# Shaping a Helical Minibinder for an Orf3-like Protein

How do you get a pair of helices to sit on a surface that is both greasy and charged? That was the problem posed by our target, a plasmid pRiA4b Orf3-like domain-containing protein from Salinivirgaceae. The site, built largely from loops, mixed hydrophobic side chains with acidic and other polar ones. Covering hydrophobic groups is generally favorable, but polar neighbors that lose their water need new partners.

Here is the target sequence: MKKIYRIAIISTEREKFFRELEVFHNHTFLDLHKAIQTACDYDQSQLASFFILNTNFEKTMELTAAPMYEQTALYPTQWMGEYKLYELLNKPMQNLIYQFDLFSERSFIIFLKKISPAHSTDIVPRILRSQGVPPRQIYRGESHIDNLLNAFSEN

And here is the 69-residue starting minibinder: MSRKKKRQIRNIRENIEHAERKIDKLEAALKAKKTGGEVTHMSVAELEWKIKRLQSFLIYLEEQLEKLQ

A model of the two together, with the target as the first chain:
């Protein structure tokens, strides 16, 4: 009945960065967000979002740490606490995006590595692997968005 | 007030200022794109979405700041 989700976390900015943690399948995305923040020694007062992906790796839904809703033409935005993990993340090797720096749109790639039966003595969240230095949580220099925007400013 | 509360307030203020700068850049790009420039690969719809998203975060951040003061 209760399951353990083994979650792998990788960075496109830091090749040697890796985190692997375990949570229950019925934890919320807010619970996972807090576990990721802890695994990276990030400031938990900063905003972050998950993006749910379809099979073509296109964003279909945003789950944000702030309980807010916005009207958009692209895809819905919901609160992280509204969804349990198993409702949206339920296939081995399924990917999603965790945007830890909302303003510079910097993200981890997260995937569900393994689903296992839980034992009554399991205590999660727990960190199984911790390798490499995490990227800076908040980037104050130029981001990829700023770089794209800066190209136009020279016209 | 406590040291943790002071740090929280500082972080929120910094986030507000950061969001405001990003909105200004995005609004400038949107204006340029609407006047016929191919100044960015982002579409008008994508630019408008990013602006609205940041404005929603600003409202939330301002509400949180008010609660702490």
């Amino acid at each position: 009945m209760k399951k353990i989700y083994r979650i792998a976390i990788i960075s496109t900015e830091r090749e040697k960065f890796f985190r692997e943690l375990e949570v229950f399948h019925n934890h919320t995305f807010l619970d996972l967000h807090k576990a990721i923040q802890t695994a990276c020694d990030y400031d938990q007062s900063q905003l972050a979002s998950f993006f749910i992906l379809n099979t073509n790796f296109e964003k279909t839904m945003e789950l944000t740490a702030a309980p807010m809703y916005e009207q958009t033409a692209l895809y819905p935005t919901q609160w992280m606490g509204e969804y349990k993990l198993y409702e949206l993340l339920n296939k081995p090797m399924q990917n999603l995006i965790y945007q830890f720096d909302l303003f510079s749109e910097r993200s981890f790639i997260i995937f569900l590595k393994k689903i296992s039966p839980a034992h009554s003595t399991d205590i999660v969240p727990r960190i199984l692997r911790s390798q490499g230095v995490p990227p800076r949580q908040i980037y104050r220099g130029e981001s990829h968005i700023d770089n794209l925007l800066n190209a136009f400013s020279e016209n | 007030m406590s040291r943790k509360k002071k740090r929280q307030i500082r972080n929120i203020r910094e986030n507000i200022e950061h969001a405001e700068r990003k909105i200004d850049k995005l609004e400038a790009a949107l204006k340029a794109k609407k006047t016929g420039g191919e100044v960015t690969h982002m579409s008008v719809a994508e630019l408008e979405w990013k602006i609205k998203r940041l404005q929603s975060f600003l409202i939330y951040l301002e509400e949180q700041l008010e609660k702490l003061q």

Every structure and binding effect described here was computed, not measured. Each mutant was made from, and compared with, the best design up to that point, which I'll call the parent sequence.

## Helix 2 and the target's Leu47

We begin with L61Y, which improved predicted binding. Near the end of the binder's helix 2, Leu61 had only grazed the target's Leu47 and Phe103. Tyrosine rested against both and hydrogen-bonded to the backbone of Leu47. Its ring probably filled space that leucine had left open, while its hydroxyl suited the polar main chain. This mutant became the parent sequence.

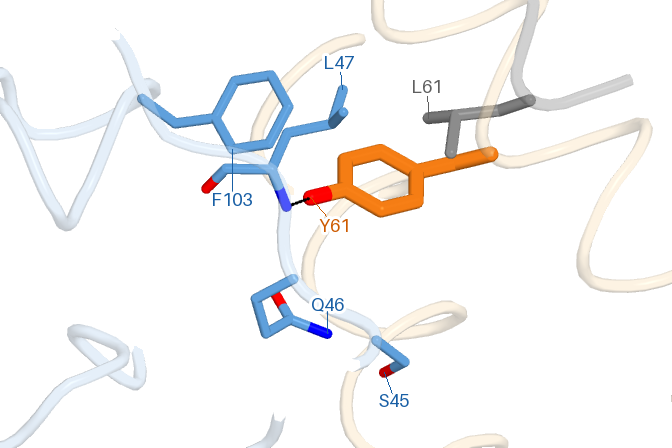
L61Y near the target's Leu47 and Phe103, with the old side chain in gray, the new one in orange and target residues in blue. Here and below, any dashes link polar atoms that lie close in one sampled model; the description keeps to bonds found in a majority of the models.

The W49L+F57W mutant was also expected to be a stronger binder. On helix 2, Trp57 met the same target residues as phenylalanine had: Leu47, Met68, Leu102 and Phe103. The binder's Leu49 stayed against the target's Thr72 and Leu74, giving up tryptophan's hydrogen bond to Thr72 and its contact with Tyr75. A broader ring at 57 may have covered the hydrophobic patch more fully, although neither mutation was tested alone. Both were carried forward.

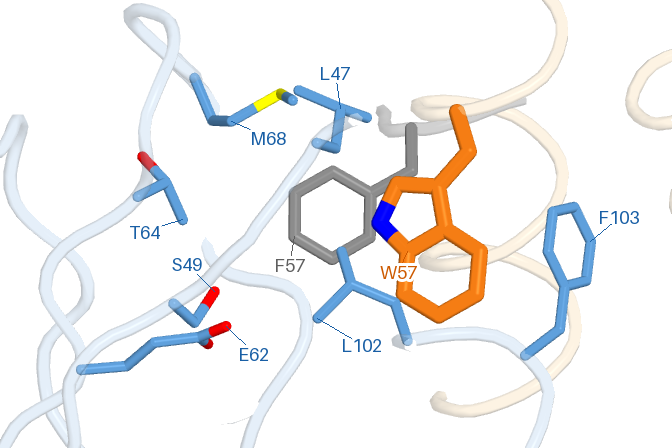
F57W among the target's Leu47, Met68, Leu102 and Phe103.

## Lysines along the acidic edges

With K25E+K50N+S56A, predicted binding was greatly reduced. The binder's Lys50, on helix 2, had formed a salt bridge with the target's Glu105 and leaned on its Ile145, whereas asparagine found no lasting partner. Neither did Glu25 on helix 1. The binder's Ala56 settled against the target's Met68, but the whole binder shifted, and its Asn11 lost hold of the target's Asp43 and Ile138. Removing positive charge and adding negative charge beside an acidic surface was a plausible cause, but we cannot single out one mutation. None was kept.

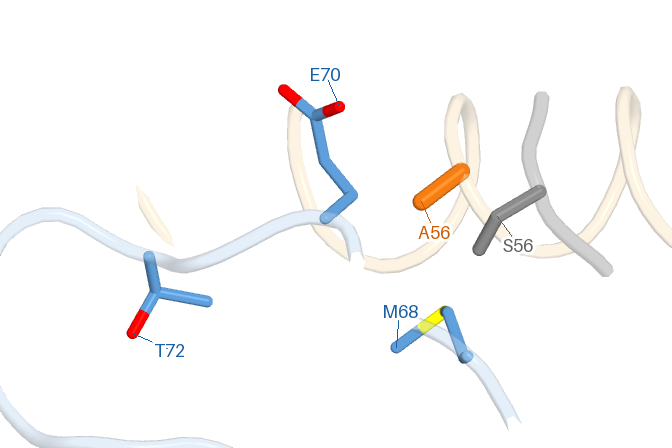
S56A beside the target's Met68, Glu70 and Thr72.

K25A alone left predicted binding essentially unchanged. The binder's lysine had only brushed the target's Asp146, Leu149 and Asn150, and alanine lay against Leu149. A positive charge here therefore seemed dispensable, though that did not tell us whether a negative one was harmless. The parent sequence kept its lysine.

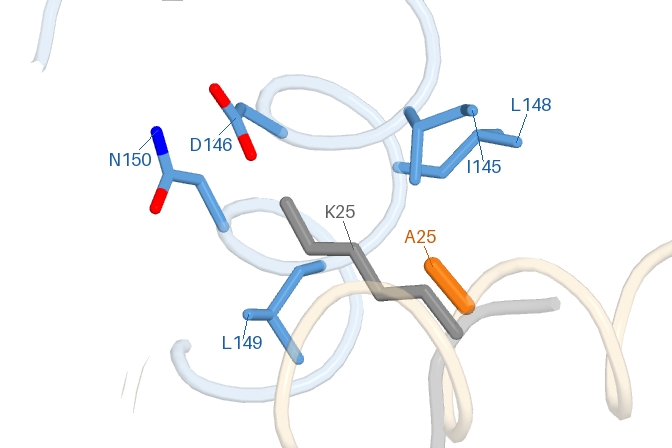
K25A facing the target's Asp146, Leu149 and Asn150.

K52H was expected neither to help nor to hurt appreciably. On helix 2, Lys52 had made a salt bridge with the target's Glu70, a hydrogen bond to its Gln71 backbone and contact with its Thr72. Histidine simply rested on Glu70. Meanwhile, the binder's Arg53 took up a salt bridge to that glutamate, perhaps making up the loss. The mutation was set aside.

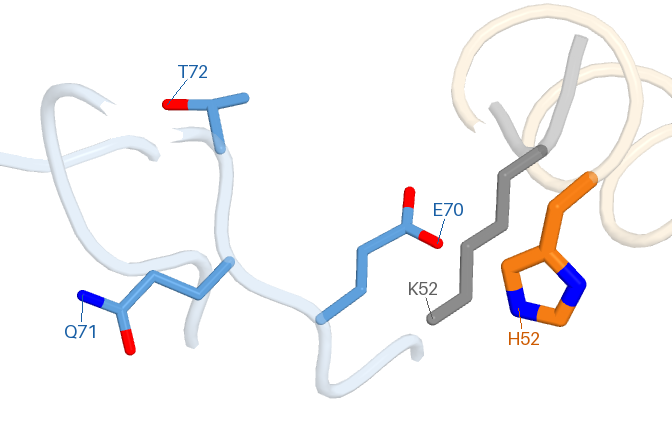
K52H next to the target's Glu70, Gln71 and Thr72.

## Around the target's Phe103 and Thr72

For E14F+L49W+W57Y, predicted binding stayed about the same. On helix 1, Phe14 gave up glutamate's salt bridge to the target's Arg140 but lay against that residue and Ile138. On helix 2, Trp49 lost touch with the target's Leu74, and Tyr57 with its Met68. Gains and losses may have cancelled, or each may have been small. The parent sequence was retained.

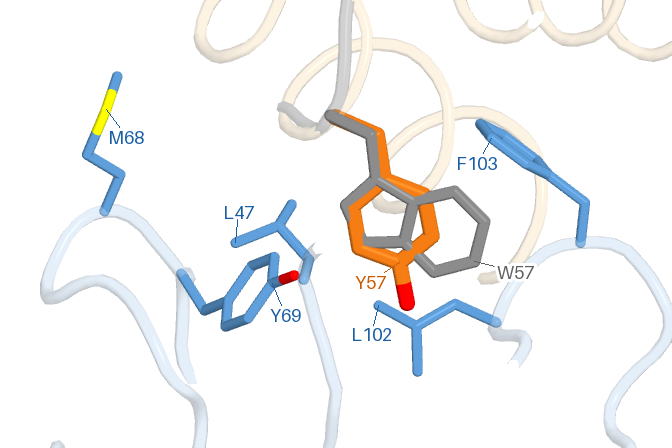
W57Y with the target's Leu47, Met68, Leu102 and Phe103.

The A19F+L49M mutant was expected to be a much weaker binder. The contacts offered little explanation. The binder's Phe19, on helix 1, touched the target's Phe103 just as alanine had, and its Met49 added the target's Ala73 to leucine's partners. Elsewhere, the binder's Asn11 left the target's Ile138, and its Arg53 left the target's Thr72. A bulky ring replacing a methyl group may have crowded the interface, but A19F was never tested alone. Both mutations were dropped.

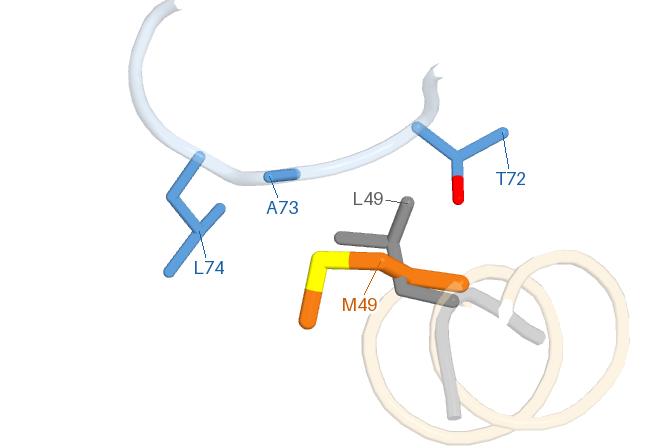
L49M alongside the target's Thr72, Ala73 and Leu74.

N15S made no real difference to predicted binding. On helix 1, serine preserved asparagine's hydrogen bond to the target's Gln46 and its contact with Phe103, while losing a hydrogen bond to Arg140. A smaller polar side chain apparently sufficed, but Asn15 stayed in the parent sequence.

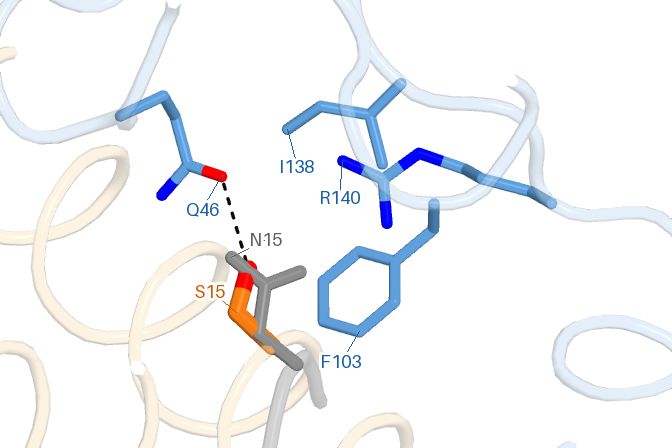
N15S near the target's Gln46, Phe103 and Arg140.

Together, Q8S+H18I+L49F were expected to help. Early in helix 1, Ser8 exchanged glutamine's contact with the target's Ser45 for a hydrogen bond to its Asp43. The binder's Ile18 replaced histidine against the target's Phe103, and its Phe49 lay along the target's Glu70, Gln71 and Thr72. New hydrogen bonds also joined the binder's Arg7 to the target's Asp41 backbone, and the binder's Ser56 to the target's Glu70.

A hydroxyl beside a carboxylate, a hydrocarbon on a ring and a flat ring along a loop all made chemical sense, but the credit belonged to the combination. All three mutations entered the parent sequence.

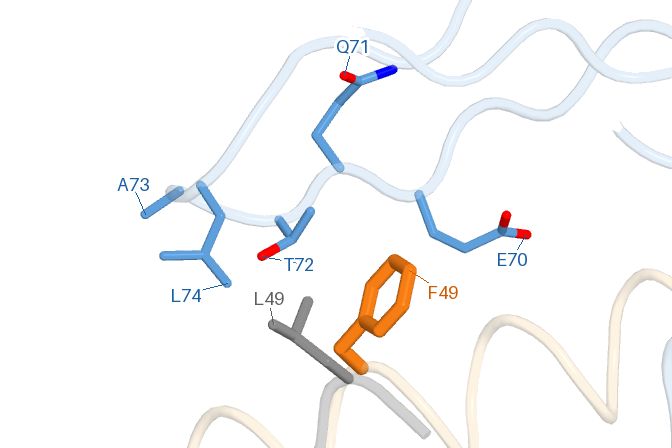
L49F beside the target's Glu70, Gln71 and Thr72.

## Helix 1 and the polar loops

After I18E, predicted binding was roughly unchanged. You might have expected a penalty, since the binder's new glutamate sat close to the target's Asp146. Yet it still touched the target's Phe103, and the binder's Arg21 formed a salt bridge with that aspartate, possibly offsetting the repulsion. Position 18 did not seem to require a purely hydrophobic residue. Isoleucine was retained.

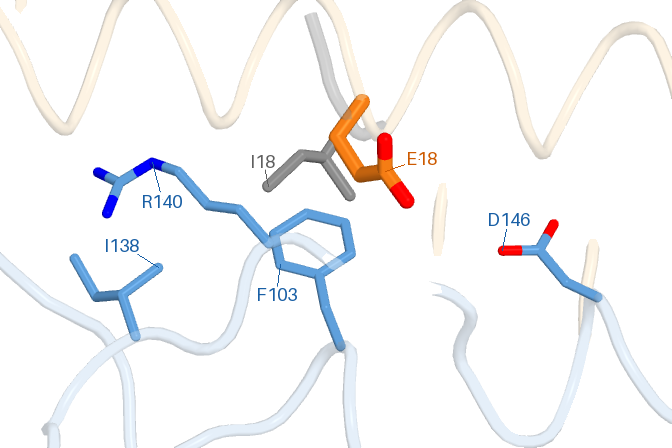
I18E with the target's Phe103 and Asp146.

The N11K+L54F mutant was expected to bind about as well as the parent sequence. On helix 1, Lys11 lay against the target's Asp43 and Ile138, replacing asparagine's hydrogen bond to Asp43 with one to Gln137. On helix 2, Phe54 met the target's Phe103 as leucine had. These looked like even trades, and neither was adopted.

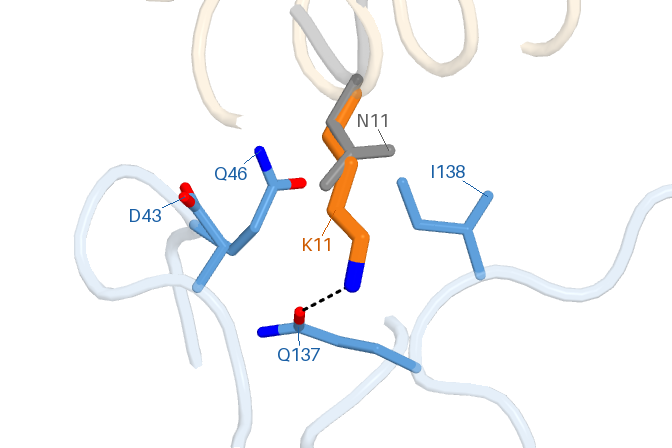
N11K among the target's Asp43, Gln137 and Ile138.

R7F+L26Q likewise left predicted binding much as it was. The binder's Phe7 lost arginine's hydrogen bonds to the target backbone at Asp41 and Tyr42. Farther along helix 1, Gln26 gave up leucine's contact with the target's Leu149, and the binder's Lys22 lost its salt bridge to the target's Asp146. The contacts did not explain why these losses cost so little. The parent sequence stood.

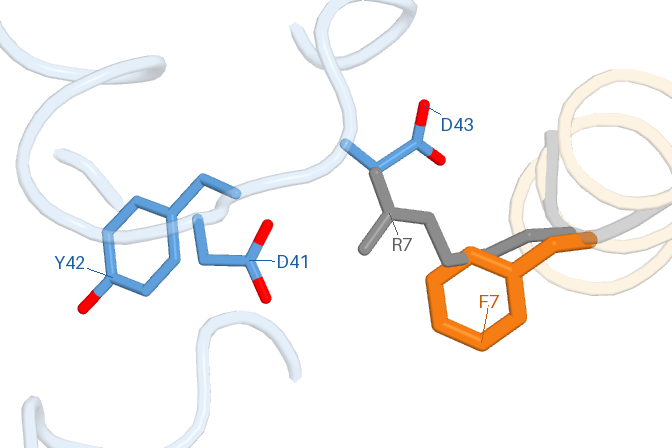
R7F near the target's Asp41, Tyr42 and Asp43.

## The target's Glu70 and Arg140 loops

F49I had little effect on predicted binding. The binder's isoleucine held on to the target's Thr72 but no longer reached Glu70 or Gln71, while the binder's Arg53 regained contact with that threonine. An aromatic ring at 49 thus appeared optional, a good reason not to credit the earlier triple mutant to phenylalanine alone. Phe49 remained in the parent sequence.

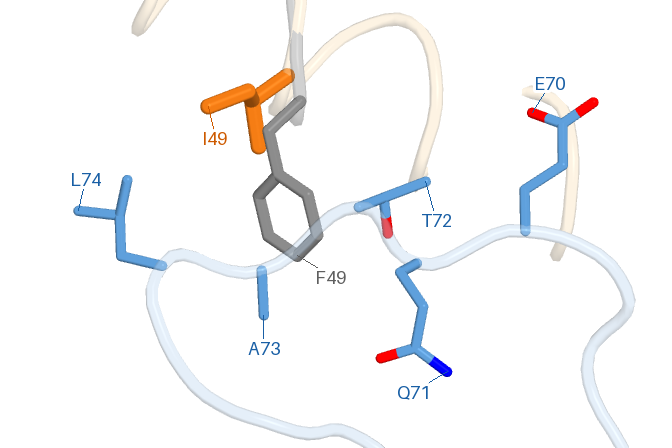
F49I alongside the target's Glu70, Gln71 and Thr72.

Predicted binding was reduced by E14T+N15H+I18V, all on helix 1. Thr14 gained a hydrogen bond to the target's Arg140 and contact with its Ile138. The binder's His15 kept asparagine's links to the target's Gln46 and Phe103 and also reached Ile138, while the binder's Val18 still met Phe103. Those contacts did not account for the result. Threonine and valine are relatively poor helix formers, which might have contributed, but the effects were not separated. The mutant was discarded.

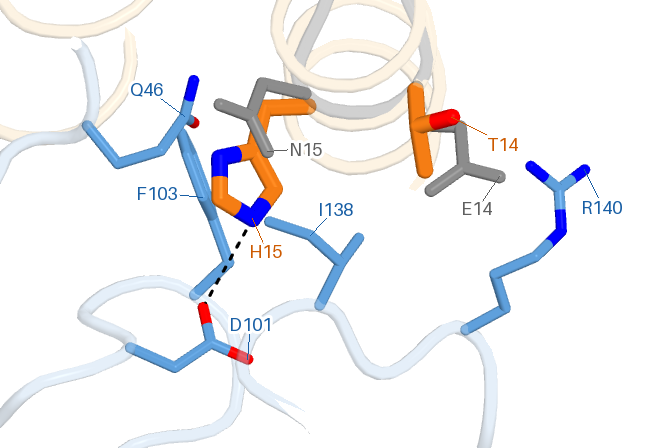
N15H and E14T near the target's Gln46, Phe103, Ile138 and Arg140.

R53L was expected to hurt. From the middle of helix 2, Arg53 had formed salt bridges with the target's Glu62 and Glu70, hydrogen-bonded to its Thr77 and Glu70 backbone, and rested on its Met68. Leucine scarcely reached Glu70, and the binder's Ser56 lost its hydrogen bond there too. This single mutation suggested that the acidic patch suited arginine's length, charge and hydrogen-bond donors. Arginine stayed.

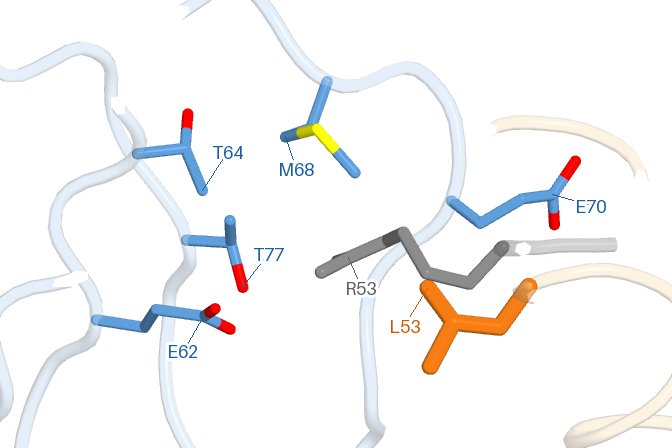
R53L amid the target's Glu62, Met68, Glu70 and Thr77.

## Beside the target's C-terminal helix

On its own, L54F left predicted binding effectively unchanged. The binder's new ring kept leucine's contact with the target's Phe103 and extended to its Ile145. As in the earlier pairing with N11K, there seemed to be room for a larger hydrophobic side chain but no clear reward. Leucine was kept.

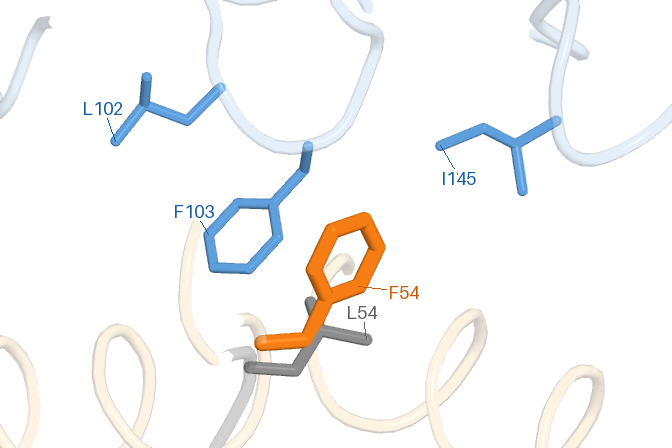
L54F with the target's Leu102, Phe103 and Ile145.

The R21Y+K25L mutant was expected to be neither a noticeably stronger nor a weaker binder. On helix 1, Arg21 had only skimmed the target's Arg140, while the binder's Lys25 by now had a salt bridge to the target's Asp146 and contact with its Leu149. Neither replacement engaged the target consistently. As with K25A, the lysine appeared dispensable, perhaps because water competes well for charges at an interface's edge. These mutations were not carried forward.

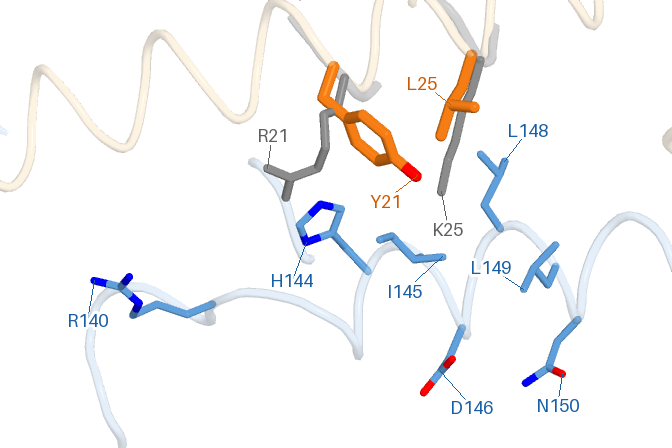
K25L and R21Y near the target's Arg140, Asp146 and Leu149.

## The interface as a whole

The best design overall carried Q8S+H18I+W49F+F57W+L61Y relative to the start. Its predicted binding was greatly improved, and its interface was modelled with confidence.

Its sequence was: MSRKKKRSIRNIRENIEIAERKIDKLEAALKAKKTGGEVTHMSVAELEFKIKRLQSWLIYYEEQLEKLQ

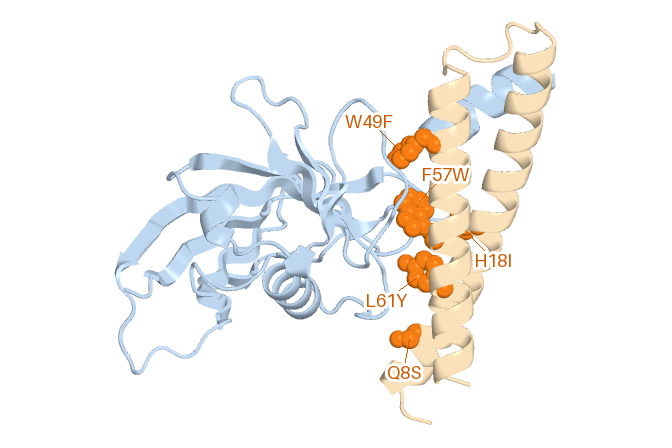
The whole final complex, with the target in pale blue, the binder in pale orange and side chains that differ from the start as orange spheres.

So what did this target want? The predictions favored a hydrophobic cover over its Leu47, Met68, Leu102 and Phe103. On the binder, the clearest evidence was for Tyr61, which combined ring packing with a hydrogen bond to the target backbone. Around it, they favored an aromatic residue at 57, tryptophan in the best design, and accepted leucine or phenylalanine at 54. They also favored the binder's Arg53, reaching toward the target's Glu62 and Glu70.

On helix 1, the favored arrangement offered small hydrogen-bonding side chains at 8 and 15 to the target's Asp43 and Gln46, with alanine at 19 against its Phe103. Binder positions 18, 25 and 49 each tolerated several side chains.

The predictions argued against trading the binder's Arg53 for leucine. More tentatively, because these mutations came in groups, they argued against bulk at 19, against removing the binder's Lys50 while making 25 acidic, and against combining threonine, histidine and valine at 14, 15 and 18.